# Designing a minibinder for a Clp R domain

Let's begin with an arginine near the target's N terminus. Its charged tip can pair with acids, while its long stem offers a surface for aromatic rings. It belongs to a bacterial Clp R domain-containing protein.

The target sequence: MFERFTDHARRVMATANKQAQELGHYRIGTEHVFLGLLKQDAGTGWKILKDRGVDIDKMLGEIEQFLKLKAKPEPAADSRIPGTPSAVKVVQYALEEARALKHNHIGTEHLLLGLLRETDGVAAQALANMGIKLEEVRESLS

Our starting minibinder, 66 residues long: DEEEEEELIKFLEEVKEFLKENGEDAREDVDFLEDMFEFTYEDVKDPKTRKELEKIYLETVKELAE

Structure prediction before any mutation:
């Protein structure tokens, strides 16, 4: 599953799916992907956020609180949850960034770039509020 | 609608281009394509859009086999 993703990036997406399913959400949003990224404690994307001074525990709490407001009484029945249009764009942007960097797999750094590029998403607003800028992250990877 | 269809087409075309440049094992590449297709496809109920996505999928599998 997600064969061209690194181990950490696969865990991001698996966490996003599990959280959507457990909360009774029928679509994976950018907020679920971002939650998955924050929960990894490893990977290049997580390290970039840590190095730029993001308080991981605080941001996790804020995203979890946001998701709980949308929680449903019962988990989603499907084991595989498709993405919202914004989450699909995040993955598309991650593929584009990996190709631009000549990388042969999708890592958490590419997912982070995708989250930043999808400005209509909840995750982009959270990242912007913390002063995380697309151009600066992209430069740190080149 | 047309905007959503265009975005899905762009998504699968990006997957196709990634796999052309980074293909390693045709079976693994087809599995990845299927995962990407499923990330979008199960939400699409319009028969026209479904057929177009299936066309892109089949064309990509054929190209990966070359």
């Amino acid at each position: 599953m997600f064969e061209r993703f690194t181990d950490h990036a696969r865990r991001v997406m698996a966490t996003a799916n599990k959280q959507a399913q457990e909360l009774g959400h029928y679509r994976i949003g950018t907020e679920h992907v971002f939650l998955g990224l924050l929960k990894q404690d490893a990977g290049t994307g997580w390290k970039i956020l840590k190095d730029r001074g993001v308080d991981i525990d605080k941001m996790l709490g804020e995203i979890e609180q946001f998701l709980k407001l949308k929680a449903k009484p019962e988990p989603a029945a499907d084991s595989r949850i498709p993405g919202t249009p914004s989450a699909v764009k995040v993955v598309q942007y991650a593929l584009e960034e990996a190709r631009a960097l000549k990388h042969n797999h999708i890592g958490t750094e590419h997912l982070l770039l995708g989250l930043l590029r999808e400005t209509d998403g909840v995750a982009a607003q959270a990242l912007a509020n913390m002063g995380i800028k697309l151009e600066e992250v992209r430069e740190s990877l080149s | 609608d047309e905007e959503e269809e265009e975005e899905l087409i762009k998504f699968l075309e990006e997957v196709k281009e990634f796999l052309k440049e980074n293909g390693e094992d045709a079976r693994e590449d087809v599995d990845f394509l299927e995962d990407m297709f499923e990330f979008t496809y199960e939400d699409v109920k319009d028969p026209k859009t479904r057929k177009e996505l299936e066309k892109i999928y089949l064309e990509t599998v054929k190209e990966l086999a070359e």

Every structure, and every verdict on whether binding rises, falls or holds, is computed rather than measured.

The arginine is target Arg4. The binder's first helix lies along the target helix carrying Val88 to Arg99, a loop turns past Arg4, and the second helix runs from target Phe2 toward Pro82. Each mutant is made from the best design so far, which we'll call the parent.

## Around target Arg4 and the long helix

Our first mutant combines Glu17Ile, Glu24Asp and Asp29Tyr, and is predicted to be highly unfavorable for binding. In the parent, Glu24 and Asp29 both form salt bridges with target Arg4, while Glu17 grazes target Arg99. The mutant has no reliable docked position, so we can only infer that shortening one acid and removing the other leaves Arg4 poorly paired.

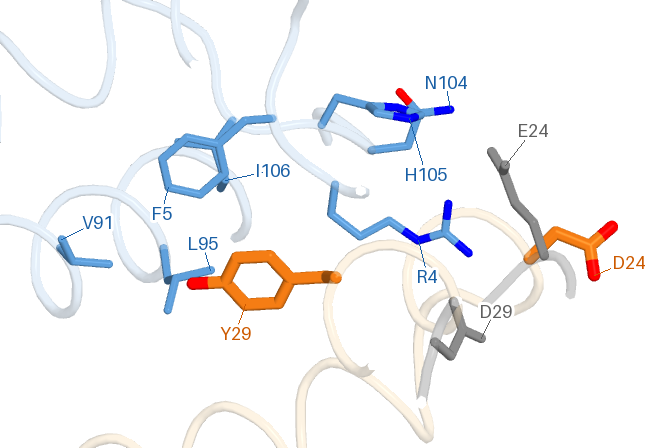
Asp29Tyr and Glu24Asp on the parent's pose near target Arg4, with old side chains gray, new ones orange and target residues blue. The close-ups each come from a single predicted structure, whose polar contacts are dashed; the description keeps to bonds found in a majority of the models.

Owing to Glu7Asp, Val15Asn and Glu21Asp, the modelled complex weakens greatly, with no dependable structure. These first-helix positions originally meet target Lys89, Leu95 (lightly) and Arg99, respectively. A polar amide may sit badly beside leucine, but we can't separate the edits.

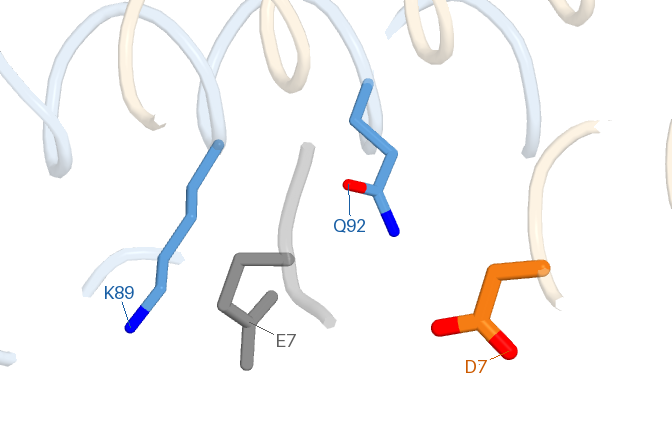
Glu7Asp on the parent's pose, with target Lys89 and Gln92.

With Phe11Asn, Asn22Arg and Glu24Phe installed, the binder is expected to prove far inferior. The parent's Phe11 covers target Val88, Val91 and Gln92, and Asn22 touches target Asn104. Where the mutant sits is uncertain, but it gives up both that hydrophobic cover and an acid for target Arg4.

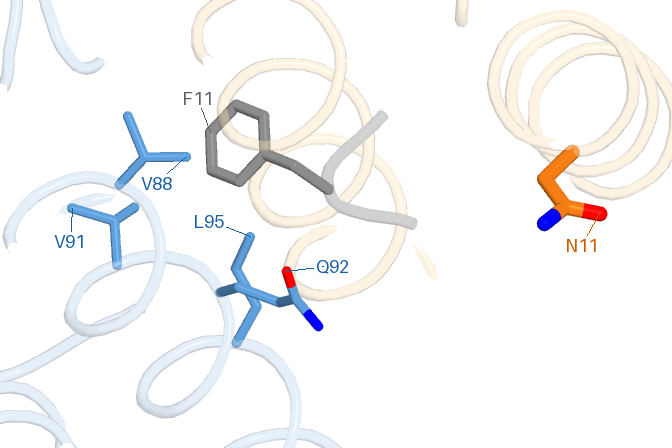
Phe11Asn on the parent's pose, facing target Val88, Val91 and Gln92.

The Phe11Ser, Phe18Tyr and Asp29Glu mutant's affinity is estimated to be much lower than the parent's. Binder Phe18 normally nestles among target Arg4, Leu95, Arg99 and Asn104 through Ile106. A hydroxyl there could be costly, as could losing the ring at 11 or lengthening the acid at 29; we have no trustworthy complex to decide from.

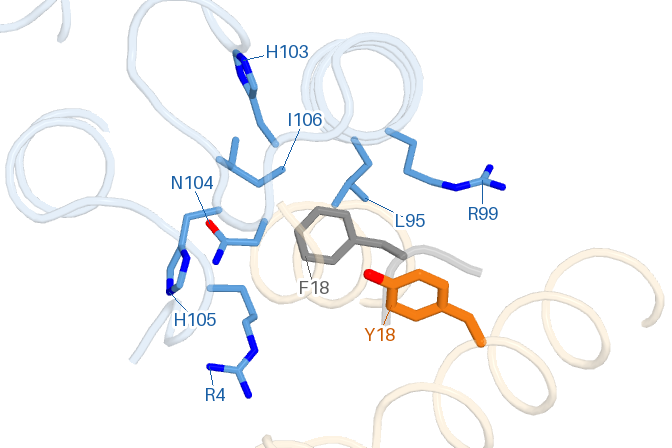
Phe18Tyr on the parent's pose, among target Arg4, Leu95 and Ile106.

For Glu14Lys with Asp43Phe, we'd expect weaker binding than the parent's. Lys14 turns a repulsion with target Glu96 into a salt bridge, but loses the bridge to Arg99 and contact with Leu95. Phe43 trades a bridge with target Arg27 for contact with Pro85. The losses may outweigh the gains.

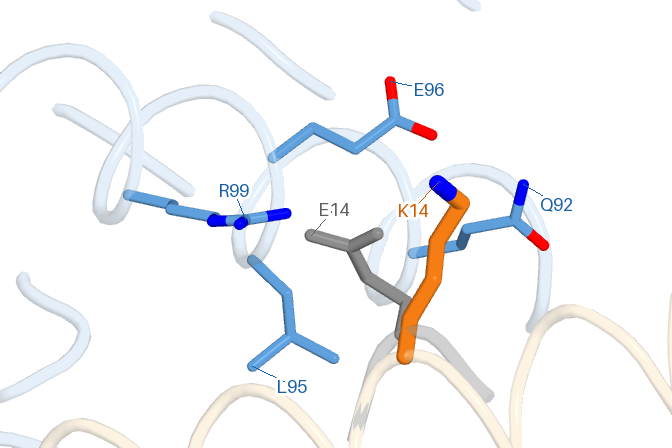
Glu14Lys beside target Gln92, Leu95, Glu96 and Arg99.

Given Glu14Phe, Asp29Pro and Met36Asn, the mutant is expected to fall far short of the parent. It can't be placed with confidence. The acids that pair with target Arg99 and Arg4 are gone, as is the methionine against target Phe2, and proline may distort the second helix.

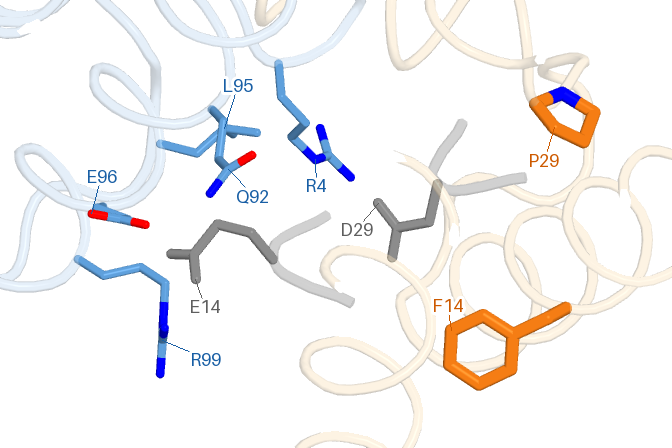
Glu14Phe and Asp29Pro on the parent's pose, with target Arg4 and Arg99.

Together, Phe11Met, Phe18Ile and Asn22Tyr are computed to be very unfavorable for binding. No convincing complex emerges. Positions 11 and 18 stay hydrophobic, so ring size and shape may matter, although tyrosine beside target Asn104 could also be responsible. Our parent is still the starting design.

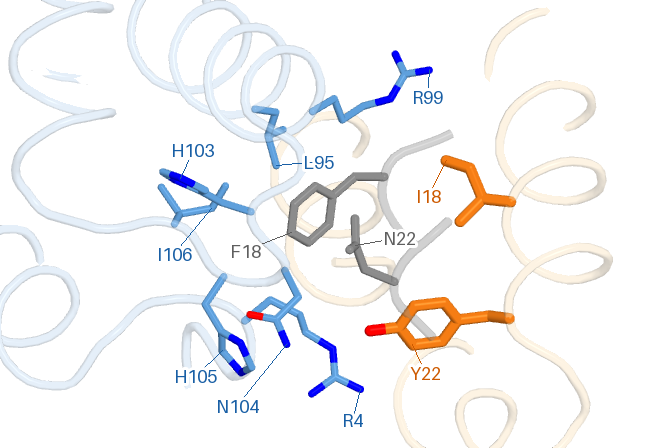
Phe18Ile and Asn22Tyr on the parent's pose, near target Leu95 and Asn104.

## The binder's loop and the patch at target Pro82

Owing to Lys20Arg and Gly23Arg, the predicted complex strengthens, and this mutant becomes the parent. Gly23 only brushes target Arg4, and neither new arginine holds a lasting contact, so there's no direct explanation. Elsewhere, binder Leu19 now meets target Arg4 and binder Phe39 reaches target Ile28, perhaps through a small shift in seating.

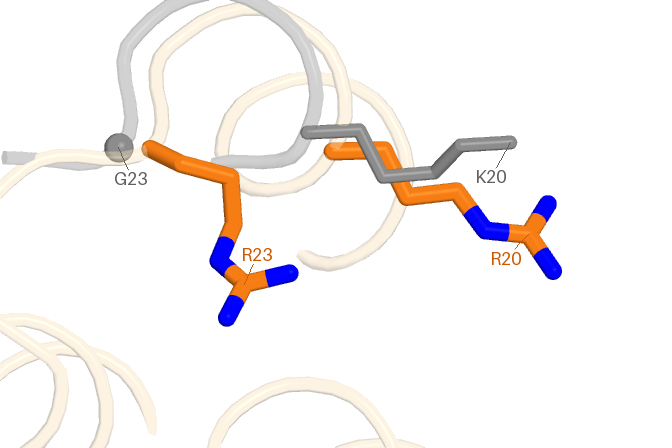
Gly23Arg and Lys20Arg, with no target residue close enough to draw.

With Asp31Ser, Glu42Pro and Asp43Phe installed, we predict a superior binder, and carry all three forward. In the current parent, none of these second-helix positions steadily engages the target. Now Ser31 skims target Glu3, Pro42 rests on target Pro82, and Phe43 lies against target Arg27 and Pro82. Nonpolar rings plausibly suit this patch, and this time Asp43 has no salt bridge to lose.

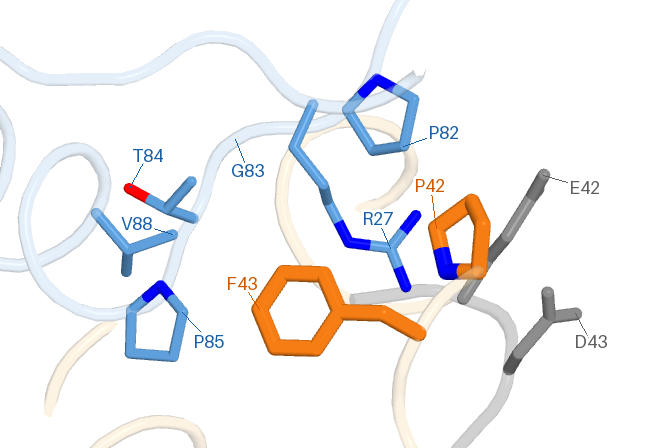
Asp43Phe and Glu42Pro beside target Arg27 and Pro82.

## The edges, from target Pro85 to Arg99

The Glu7Ile and Glu14Lys mutant's affinity is estimated to be higher than the parent's, so it takes over. Position 7 exchanges a salt bridge with target Lys89 for packing against it. Lys14 keeps target Gln92 but brings positive charge near Arg99, which binder Glu17 now bridges. We've now seen Glu14Lys in both a loss and a gain, so the benefit may come from Ile7 or the changed background.

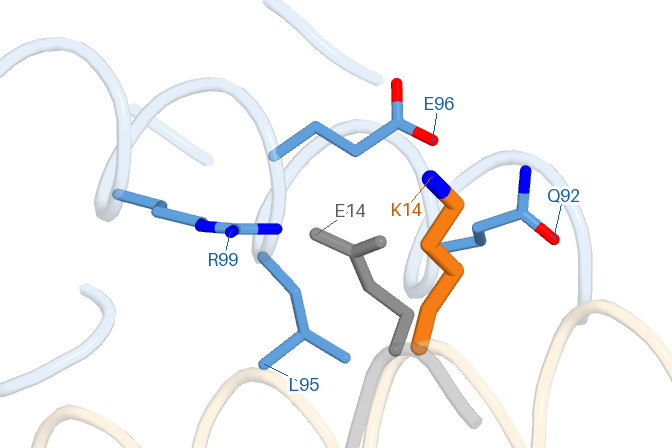
Glu14Lys with target Gln92, Glu96 and Arg99.

For Glu5Asp, Glu21Asp and Phe43Asn, we'd expect stronger binding, giving us a new parent. Position 5 stays off the target, Asp21 preserves the bridge to target Arg99, and Asn43 keeps target Arg27 and Pro82 while losing Gly83. The gain may be indirect: binder Ile7 reaches target Pro85, and binder Lys14 no longer crowds Arg99.

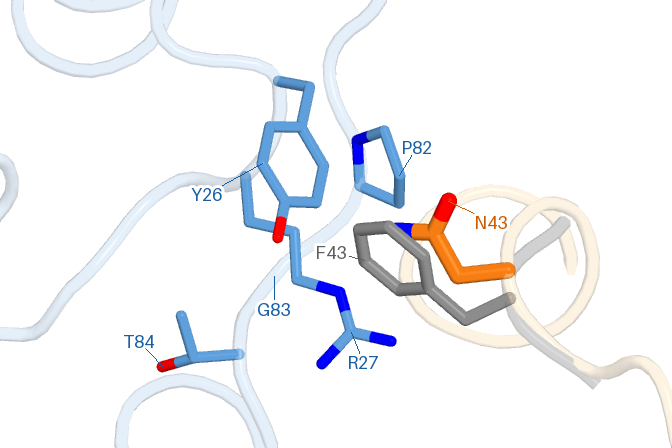
Phe43Asn near target Arg27, Pro82 and Gly83.

Given Glu4Asp and Ile7Asn, the mutant is expected to fall short of the parent. Binder position 4 touches target Pro85 either way. Asn7 keeps target Lys89 but loses Pro85, suggesting that a nonpolar side chain fits better there, though contacts also shift elsewhere.

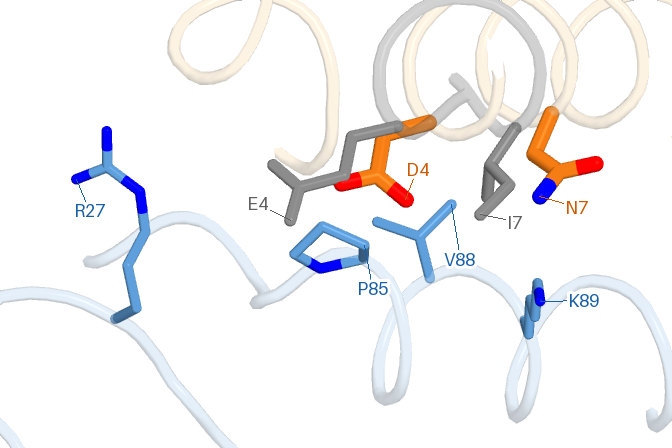
Ile7Asn and Glu4Asp near target Pro85 and Lys89.

The combination of Glu4Asp, Met36Leu and Asn43Phe is predicted to be strongly unfavorable. Phe43 adds target Gly83, but binder positions 4 and 7 both leave target Pro85. Leu36 loses target Phe2 and only grazes Val91; perhaps branched leucine can't match methionine's flexible reach.

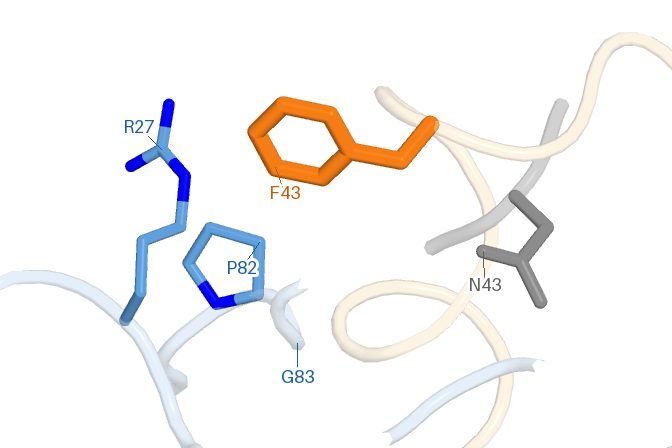
Asn43Phe by target Arg27, Pro82 and Gly83, with the parent laid onto the mutant's pose.

Owing to Glu4Asp, Leu8Ala and Asn43Phe, the modelled complex strengthens, and we adopt this mutant. Ala8 gives up target Val88, while position 43 moves from target Arg27 and Pro82 onto Thr84, Pro85 and Val88. Trimming leucine may make room for the ring. Notice that the previous mutant shares two edits, so the difference lies in gaining Ala8, keeping Met36, or both.

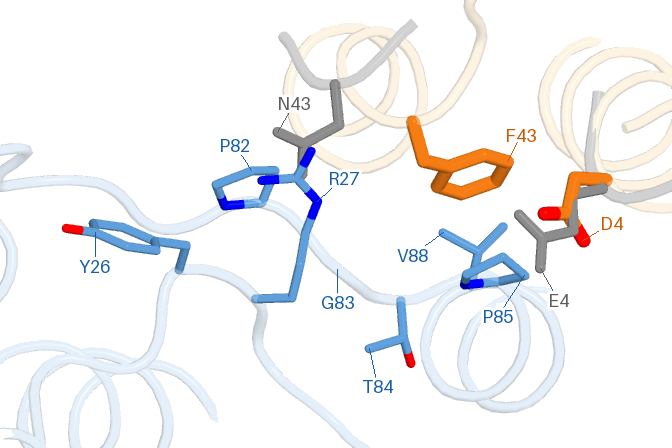
Asn43Phe and Glu4Asp with target Thr84, Pro85 and Val88.

## The target's N terminus and neighboring loop

With Phe18Gly, Phe32His and Asp35Phe installed, the binder is predicted to prove much inferior. Its placement is unresolved. In the parent, Phe18 contacts target Leu95 and Ile106, Phe32 sits against target Phe2, Arg4 and Phe5, and Asp35 bonds to target Arg80 and the Phe2 backbone. Several anchors probably suffer at once.

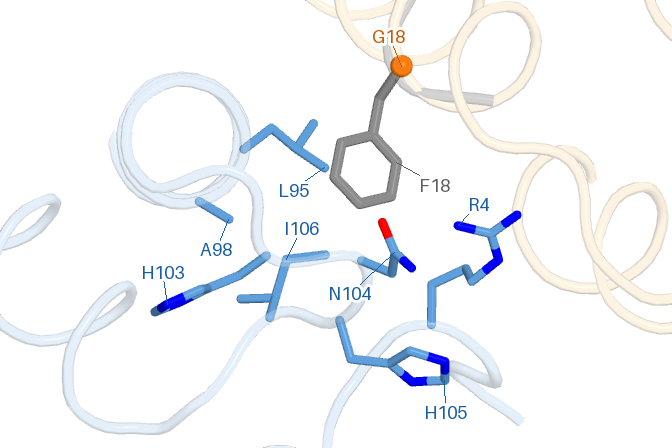
Phe18Gly on the parent's pose, among target Arg4, Leu95 and Ile106.

The Asp4Glu and Pro42Ala mutant's affinity is estimated to be close to the parent's, and the parent stays. Position 4 still touches target Pro85, and position 42 still touches target Pro82. Both appear to tolerate these swaps.

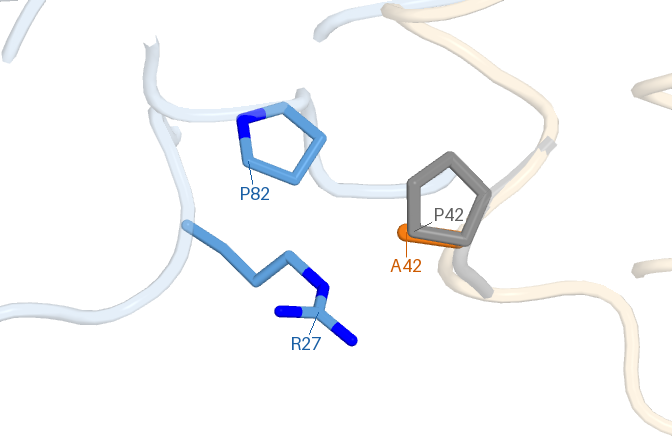
Pro42Ala beside target Arg27 and Pro82.

For Leu19Phe, Asp29Gln and Asp35Glu, we'd expect far weaker binding than the parent's. Positions 19 and 29 leave target Arg4 for Phe2, breaking a salt bridge. Glu35 loses the hydrogen bond to the target's Phe2 backbone and scarcely reaches Arg80. Length may therefore matter alongside charge, though no edit is isolated.

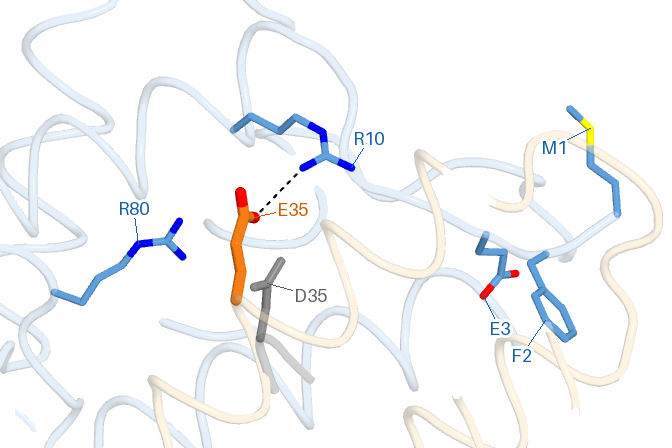
Asp35Glu with target Met1, Phe2 and Arg80.

## The whole interface

The best design is the parent we reach with Glu4Asp, Leu8Ala and Asn43Phe. It also carries Glu5Asp, Glu7Ile, Glu14Lys, Lys20Arg, Glu21Asp, Gly23Arg, Asp31Ser and Glu42Pro. Its interface is confidently modelled, and its predicted binding is far better than the starting design's.

Its sequence: DEEDDEIAIKFLEKVKEFLRDNREDAREDVSFLEDMFEFTYPFVKDPKTRKELEKIYLETVKELAE

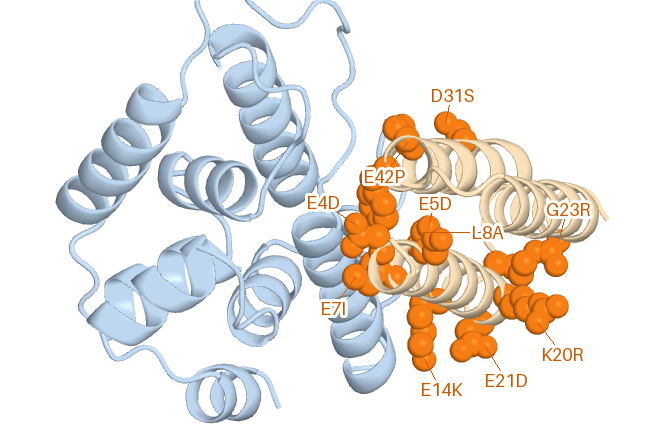
The final complex, target pale blue and binder pale orange, with side chains that differ from the start as orange spheres.

So what does this target want? The predictions favor an aromatic core: binder Phe11 on target Val88 and Val91, Phe18 between target Arg4 and Leu95, Phe32 against target Phe2 and Phe5, and Phe39, never edited, by target Met13 and Pro82. Binder Met36 adds flexible packing on Phe2.

Around that core, they favor acids facing the target's arginines: binder Glu24 and Asp29 for Arg4, Asp35 and Glu38 for Arg80, and Glu17 and Asp21 for Arg99. Near target Pro85 and Val88, they favor nonpolar Ile7 and Phe43, accompanied by a small Ala8.

Because the edits come in groups, individual roles remain inferences. Still, the predictions argue against replacing the core rings, substituting Met36, making position 7 an asparagine, or disturbing the acids that hold the target's N terminus and its Arg4.